Biochemist: What surface does this 84-residue minibinder cover on its target, the large ribosomal subunit protein uL23?

The target is: MSAVNAQTKYDEGRLMQVLVAPIVSEKATMIAEKSNSVTFKVLQDATKYEIKAAVELMFKVNVKAVAVLNIKGKTKRFGKSVGRRDNLRKAYVTLQAGQELNLGGESA

The starting binder is: SEEELERRMRSVRLRLRMEPRMPRYQVLELRKEFVRLFKELIKLRYGRLIRESRSERAREIYREFYRAKKELAERYLRELEAAQ

Modelled complex:
Amino acid sequence: MSAVNAQTKYDEGRLMQVLVAPIVSEKATMIAEKSNSVTFKVLQDATKYEIKAAVELMFKVNVKAVAVLNIKGKTKRFGKSVGRRDNLRKAYVTLQAGQELNLGGESA
Amino acid sequence: SEEELERRMRSVRLRLRMEPRMPRYQVLELRKEFVRLFKELIKLRYGRLIRESRSERAREIYREFYRAKKELAERYLRELEAAQ
């Protein structure tokens, strides 16, 4: 096994894709206020470690924890055939204490 | 359209994964093309998200996120150009 592990799995090209969009909802806002956690839609194949790296790269913050959740899209059954569905993968990213993403700071 | 850009980006990703003997200059050119497509995609995606928002807070969140992604994409493009 090669000793050289160039970070090809986590290069910036990959990491910039990982966070698809912030999820902005009443529930996500409450989570952000209660637990300093930001909610993102992420790639279907994104790992917790890629998500952590992407947030730290984009926002220059320290991530305390990442939780991921796969939400089933429309469930389709075509008899015995496989149903094609678009799933949603969400990430709940908790920041270290004292760190925030200052999104929406209007007049400062 | 967003869908067309996503399709083109998937095609580039697939080529990069499935052609391991591709010359380095061609790999770099494909990665630069991917970043250019990505910049177009996020412009369209976040423009739409902002137009559809009903809250100024949501619009500001999308603007900040777009700005962060654009800056990251531009930095990566500079790194690819330096690697030639």

Structural biologist: A largely hydrophobic one, running from target M16 past M58 and F59 to P22, V24 and L103, with charged residues around the rim. The binder's second and third helices lie across it. Nothing here has been assayed: the structures and all effects on binding are a model's predictions.

Biochemist: If we make R13->K in the binder, do we lose affinity?

Structural biologist: No, predicted affinity is kept. This first-helix position is near target R14, and lysine leaves the like charges together just as arginine does. The starting design remains the running best.

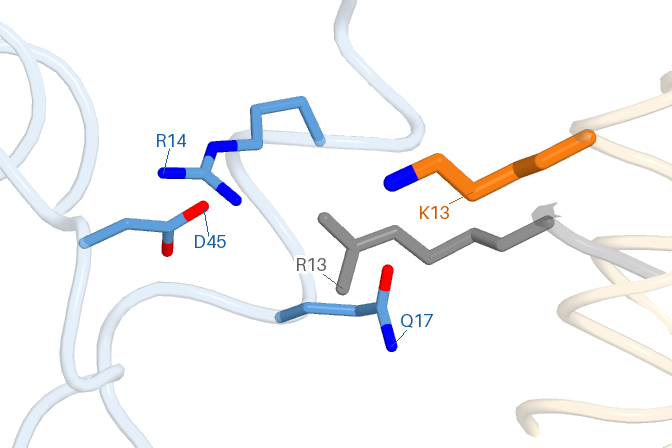
Binder edit R13->K, with the old side chain gray, the new one orange, and target R14, Q17 and D45 blue. Throughout, dashed lines are the polar contacts of just the one model drawn; the text counts only contacts that most of the models share.

Biochemist: Does combining V35->Y, F38->L, R57->Q and A68->W leave binding unchanged?

Structural biologist: No, predicted binding goes down sharply. Binder Y35 gains a hydrogen bond to the backbone of target G13, L38 still meets target M16, and Q57 stays peripheral. But where binder A68 fits against target M58 and F59, tryptophan reaches only F59, and binder F34, F65 and L72 each lose some packing. Its bulk may prop the helix away, though this mutant cannot isolate that.

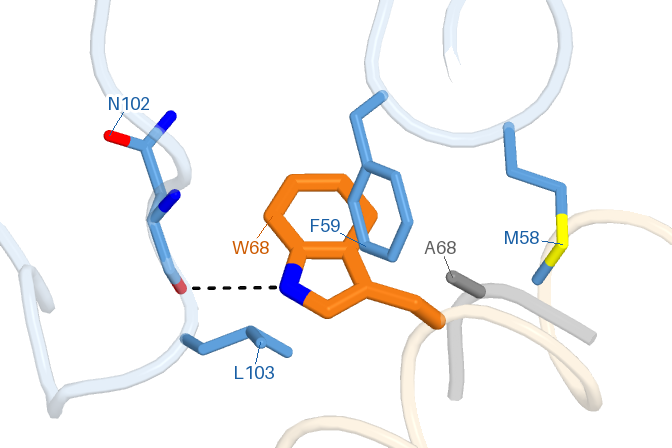
Binder edit A68->W beside target M58, F59, N102 and L103.

Biochemist: Is the Y46->F mutant worse at binding the target than the running best?

Structural biologist: No, it is predicted to be better. On the second helix, Y46 hydrogen-bonds to the backbone of target V20 and rests against A21 and P22. Phenylalanine keeps only the A21 contact, while binder F38 picks up target Q17. Perhaps burying the hydroxyl costs more than its bond repays; the contacts alone don't explain the gain. F46 is carried forward.

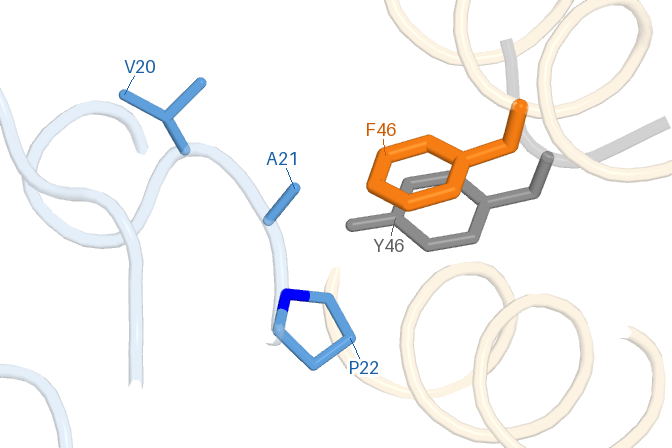
Binder edit Y46->F beside target V20, A21 and P22.

Biochemist: Is it correct to say that the mutant with F38->P, K69->R and E79->Q outperforms the running best?

Structural biologist: No, it is predicted to underperform badly. Binder positions 38 and 34 both lose target M16, and proline probably distorts their helix. Binder R69 keeps lysine's hydrogen bond to the backbone of target M16 but loses the one to L19. Binder Q79 removes a like charge near target E12, yet any benefit is swamped.

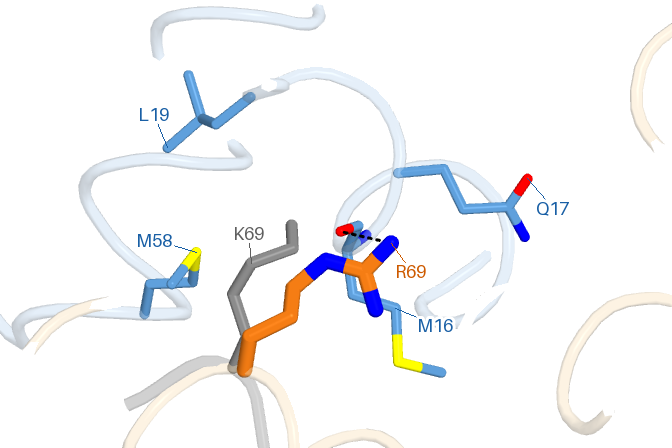
Binder edit K69->R beside target M16, Q17, L19 and M58.

Biochemist: Is binding enhanced by E3->D, A58->M and Y76->M?

Structural biologist: No, it is diminished in the model. Binder position 3 has no lasting contact, and 58 meets target V24 either way. Binder Y76, late in the third helix, covers target E12, G13 and M16, whereas methionine misses G13. A flat ring may suit the surface over that glycine, although binder I61 also loses target G104.

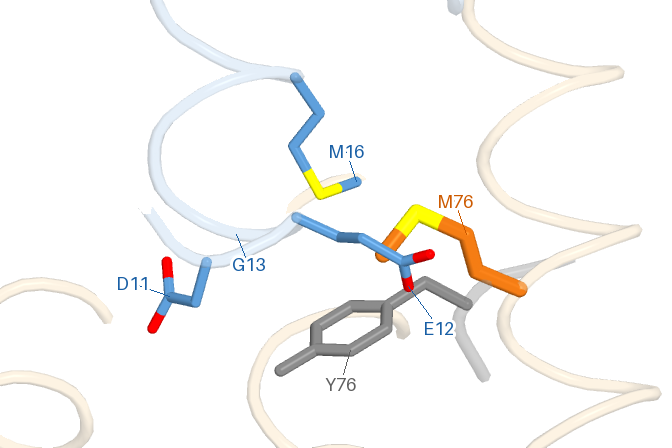
Binder edit Y76->M beside target D11, E12, G13 and M16.

Biochemist: If we make R13->Y, R57->N, F65->L and A68->G, do we lose affinity?

Structural biologist: Yes, predicted affinity falls steeply, and the binder cannot be placed reliably enough to read new contacts. In the running best, F65 fills a hydrophobic site formed by target L19 through P22, F40, M58 and F59. Binder A68 touches target M58, and R57 pairs with target E106. Leucine might underfill the site, glycine loosen the helix and asparagine forfeit the salt bridge, but those are inferences.

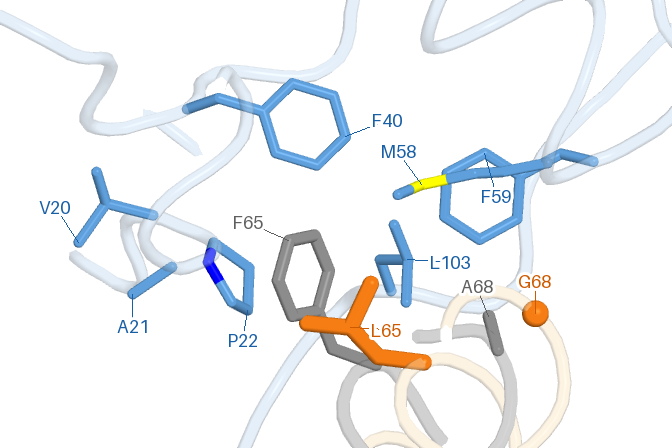
Binder edits F65->L and A68->G with target V20, A21, P22, F40, M58 and F59.

Biochemist: Does the set F46->I, I61->F, E64->W and Y76->R leave binding unchanged?

Structural biologist: No, computed binding goes far down. Binder I46 no longer holds target A21, F61 loses target G104, and R76 keeps only target M16. Binder W64 spreads over target F59 and L101 through L103 but gives up a hydrogen bond to the G104 backbone. That extra surface apparently cannot offset the combined losses.

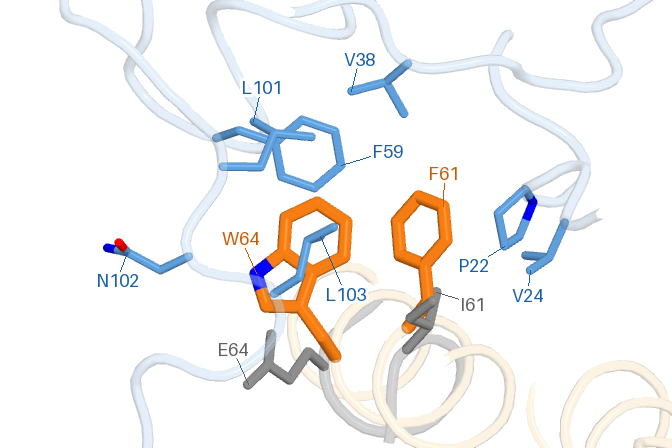
Binder edits I61->F and E64->W with target P22, V24, F59, L101, N102 and L103.

Biochemist: Is the L72->V mutant a worse binder than the running best?

Structural biologist: No, it is predicted to be equivalent. Valine keeps target L57 and trades M16 for M58, which binder A68 stops touching. This third-helix position seems to tolerate a smaller hydrophobic side chain, but L72 stays.

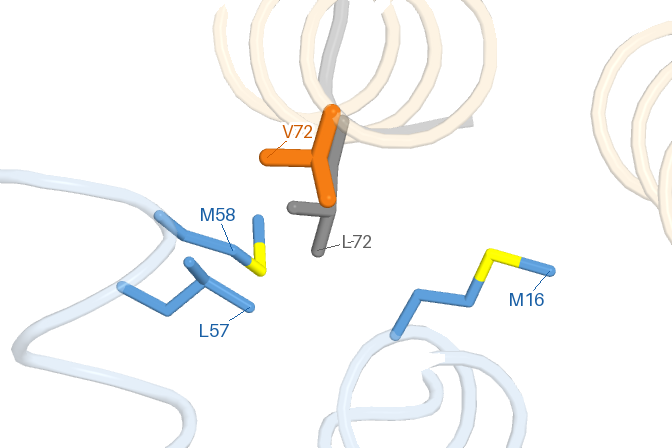
Binder edit L72->V beside target M16, L57 and M58.

Biochemist: Is it correct to say that F38->A outperforms the running best?

Structural biologist: No, it underperforms in the prediction. The ring lies against target M16 and Q17, while alanine only grazes M16. Binder A58 also loses target V24. With just one edit, this suggests that position 38 needs enough bulk to reach the target helix.

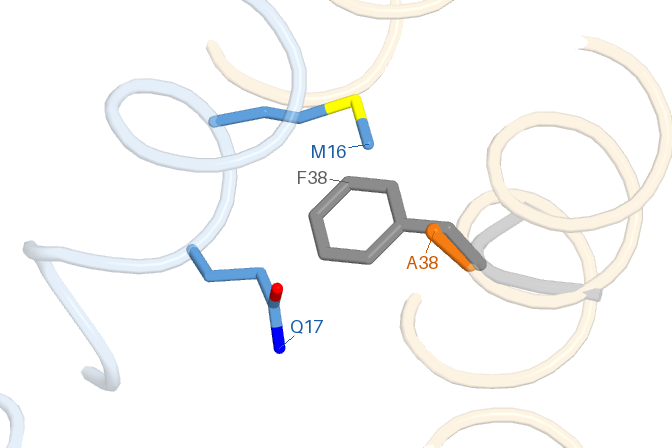
Binder edit F38->A beside target M16 and Q17.

Biochemist: Is binding enhanced by R45->V, L49->E, I61->L and R75->E?

Structural biologist: No, it is expected to be diminished. Binder I61 touches target P22, V24, L103 and G104; leucine, branched differently, keeps only P22. Binder positions 45 and 49 lose marginal contacts, and 75 exchanges one like-charge neighbour, target K60, for another, E12. Poorer fit at 61 is a plausible cause, though not an isolated one.

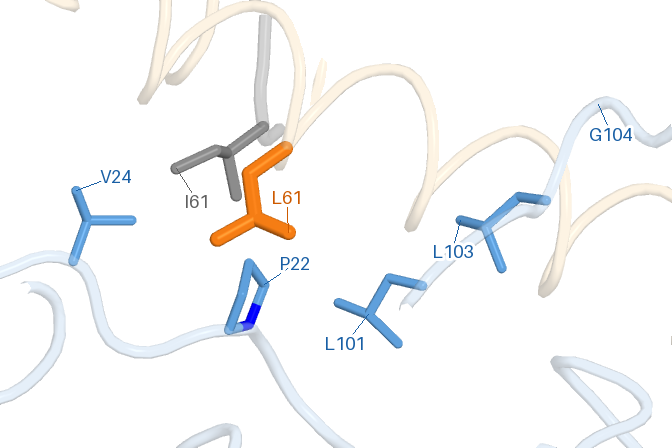
Binder edit I61->L with target P22, V24, L103 and G104.

Biochemist: If we make Y76->F, do we lose affinity?

Structural biologist: Yes, modelled affinity falls. Without its hydroxyl, the ring keeps target E12 and M16 but leaves G13 for L57. Packing shifts elsewhere too: binder F34 and F65 gain contacts, while binder Y62 loses target V24 and E64 loses target L103. The hydroxyl may help seat the ring over the glycine.

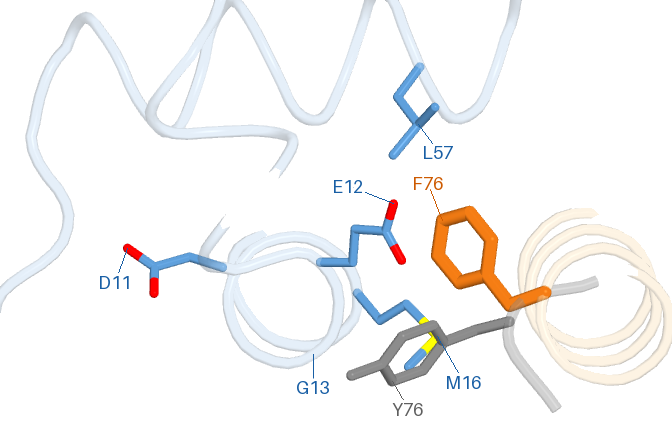
Binder edit Y76->F with target E12, G13, M16 and L57.

Biochemist: Do Y62->F, Y76->D and E79->Q leave binding unchanged?

Structural biologist: No, predicted binding goes down. Binder F62 preserves the contacts with target P22 and V24, and Q79 removes a negative charge near target E12. But D76 puts another beside that same glutamate and gives up the ring's packing, which makes it the likeliest cause.

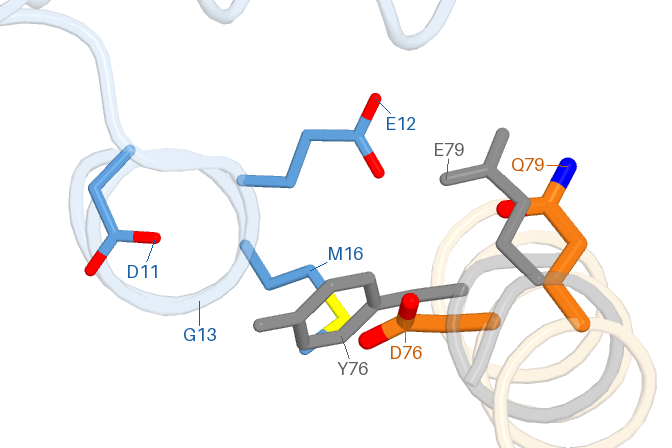
Binder edits Y76->D and E79->Q with target D11, E12, G13 and M16.

Biochemist: Is the mutant with E3->M, F65->Y and Y76->H worse than the running best?

Structural biologist: Yes, it is predicted to bind far worse. Binder position 3 stays off the interface, and H76 touches the same residues as tyrosine. Binder Y65 hydrogen-bonds to the backbone of target L19, losing V20 and gaining L103, while binder F34 loses target M16. A hydroxyl in that hydrophobic site could be costly, but so could histidine at 76; the contacts don't settle it.

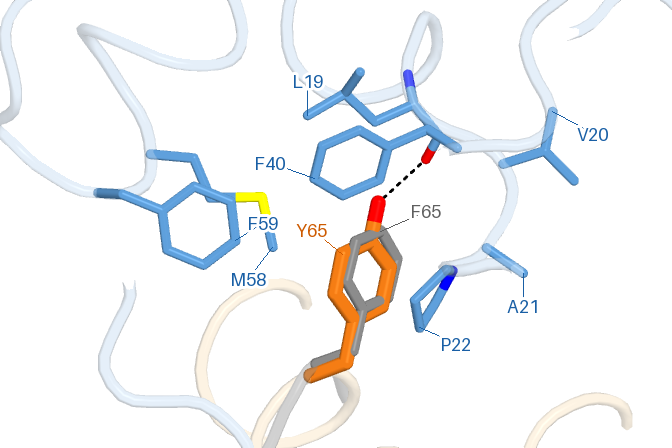
Binder edit F65->Y among target L19, V20, A21, P22, F40, M58 and F59.

Biochemist: Is it correct to say that R45->K, R54->E, E64->K and Y76->K together outperform the running best?

Structural biologist: No, the model has them underperforming. Binder K45 and E54 make no stable contact. K64 forms a salt bridge with target E106, and K76 with target D11, but the hydrogen bond to target G104 and the tyrosine's packing are gone. Exposed salt bridges compete with water and may be poor replacements.

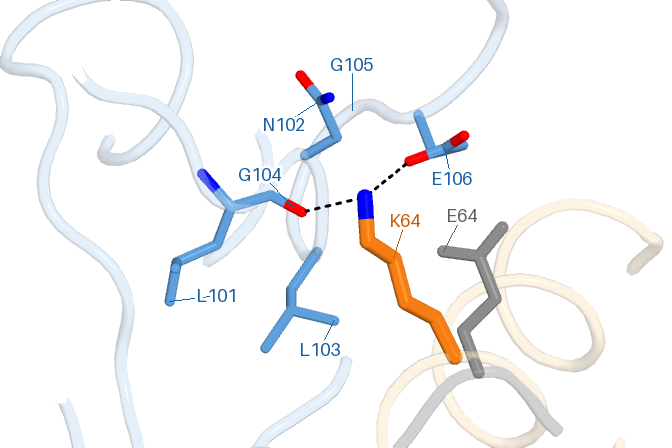
Binder edit E64->K beside target L103, G104, G105 and E106.

Biochemist: Is binding enhanced by R13->K, V35->T and E64->D?

Structural biologist: Yes, predicted binding is enhanced, and all three join the running best. The contacts don't show why: binder K13 remains near target R14, T35 meets target M16 as valine does, and D64 keeps both target L103 and the G104 backbone bond. The shorter acid might hold that loop with less flexibility. R13->K alone is neutral in the starting design, but no single edit can take the credit.

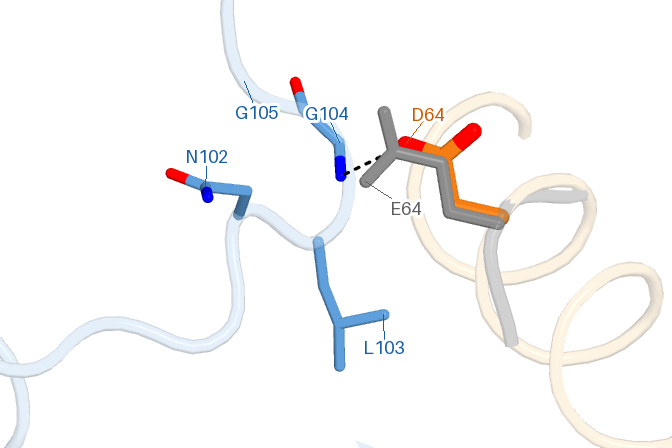
Binder edit E64->D beside target N102, L103, G104 and G105.

Biochemist: If we make K39->L, R45->E, E60->R and E79->K, do we lose affinity?

Structural biologist: No, we are predicted to gain it, and all four are carried forward. Binder K79 turns a repulsion with target E12 into a salt bridge, and R60 adds a backbone hydrogen bond to its contact with target G104. Binder L39 and E45 have no lasting contact. Elsewhere, binder K13 bonds to target Q17, A68 reaches target F59, and K69 shifts a backbone bond from target M16 to V20. The edits at 60 and 79 seem the likeliest contributors, adding polar contacts without sacrificing packing.

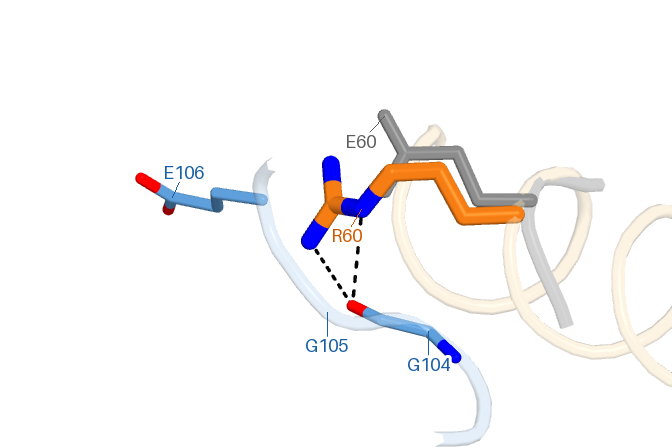
Binder edit E60->R beside target G104, G105 and E106.

Biochemist: Do L39->M, L44->A and R54->E leave binding unchanged?

Structural biologist: Yes, it is essentially unchanged in the prediction. None of these positions holds the target before or after. The bond from binder K13 to target Q17 disappears, suggesting it contributes little. The running best stays.

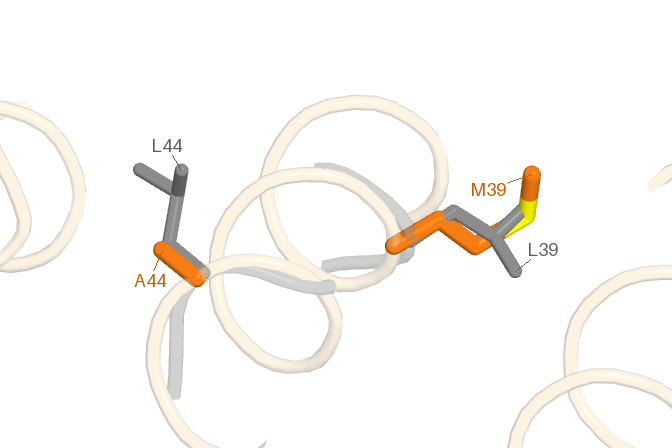
Binder edits L39->M and L44->A, with no target residue near enough to draw.

Biochemist: Which design is best overall?

Structural biologist: The one carrying R13->K, V35->T, K39->L, R45->E, Y46->F, E60->R, E64->D and E79->K. It is predicted to bind far better than the start, with a confidently modelled interface.

Its sequence is: SEEELERRMRSVKLRLRMEPRMPRYQVLELRKEFTRLFLELIKLEFGRLIRESRSERARRIYRDFYRAKKELAERYLRKLEAAQ

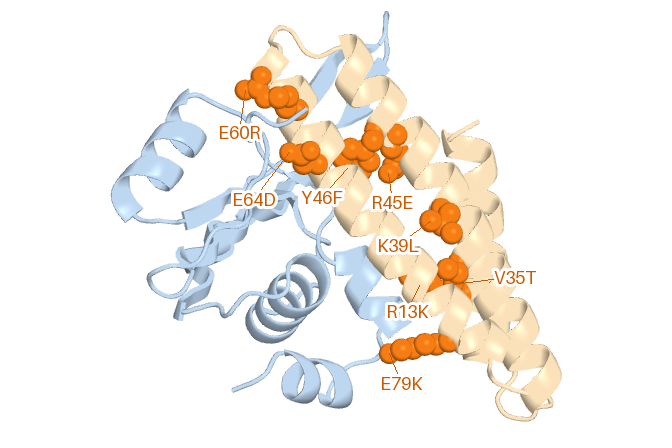
The final complex, with the target pale blue, the binder pale orange and side chains that differ from the start as orange spheres.

Biochemist: So what does this target want from a binder?

Structural biologist: The predictions favor a closely fitted hydrophobic face on the third helix: phenylalanine at 65 in the central site, isoleucine at 61 and a ring at 62 over target P22 and V24, a small alanine at 68, and leucine or valine at 72. Single edits support F38 and Y76 around target M16, and phenylalanine over tyrosine at 46. The preferences at 61, 62, 65 and 68 rest on contacts and combined edits, so they are less certain.

Around that face, they favor binder K69 bonding to the backbone of target L19 and V20, binder R60 and D64 bonding to that of target G104, and positive charge at 75 and 79 facing target E12. They argue against proline or alanine at 38, a bulky residue at 68, replacing F65, placing acids beside target E12, and trading Y76's packing for a salt bridge.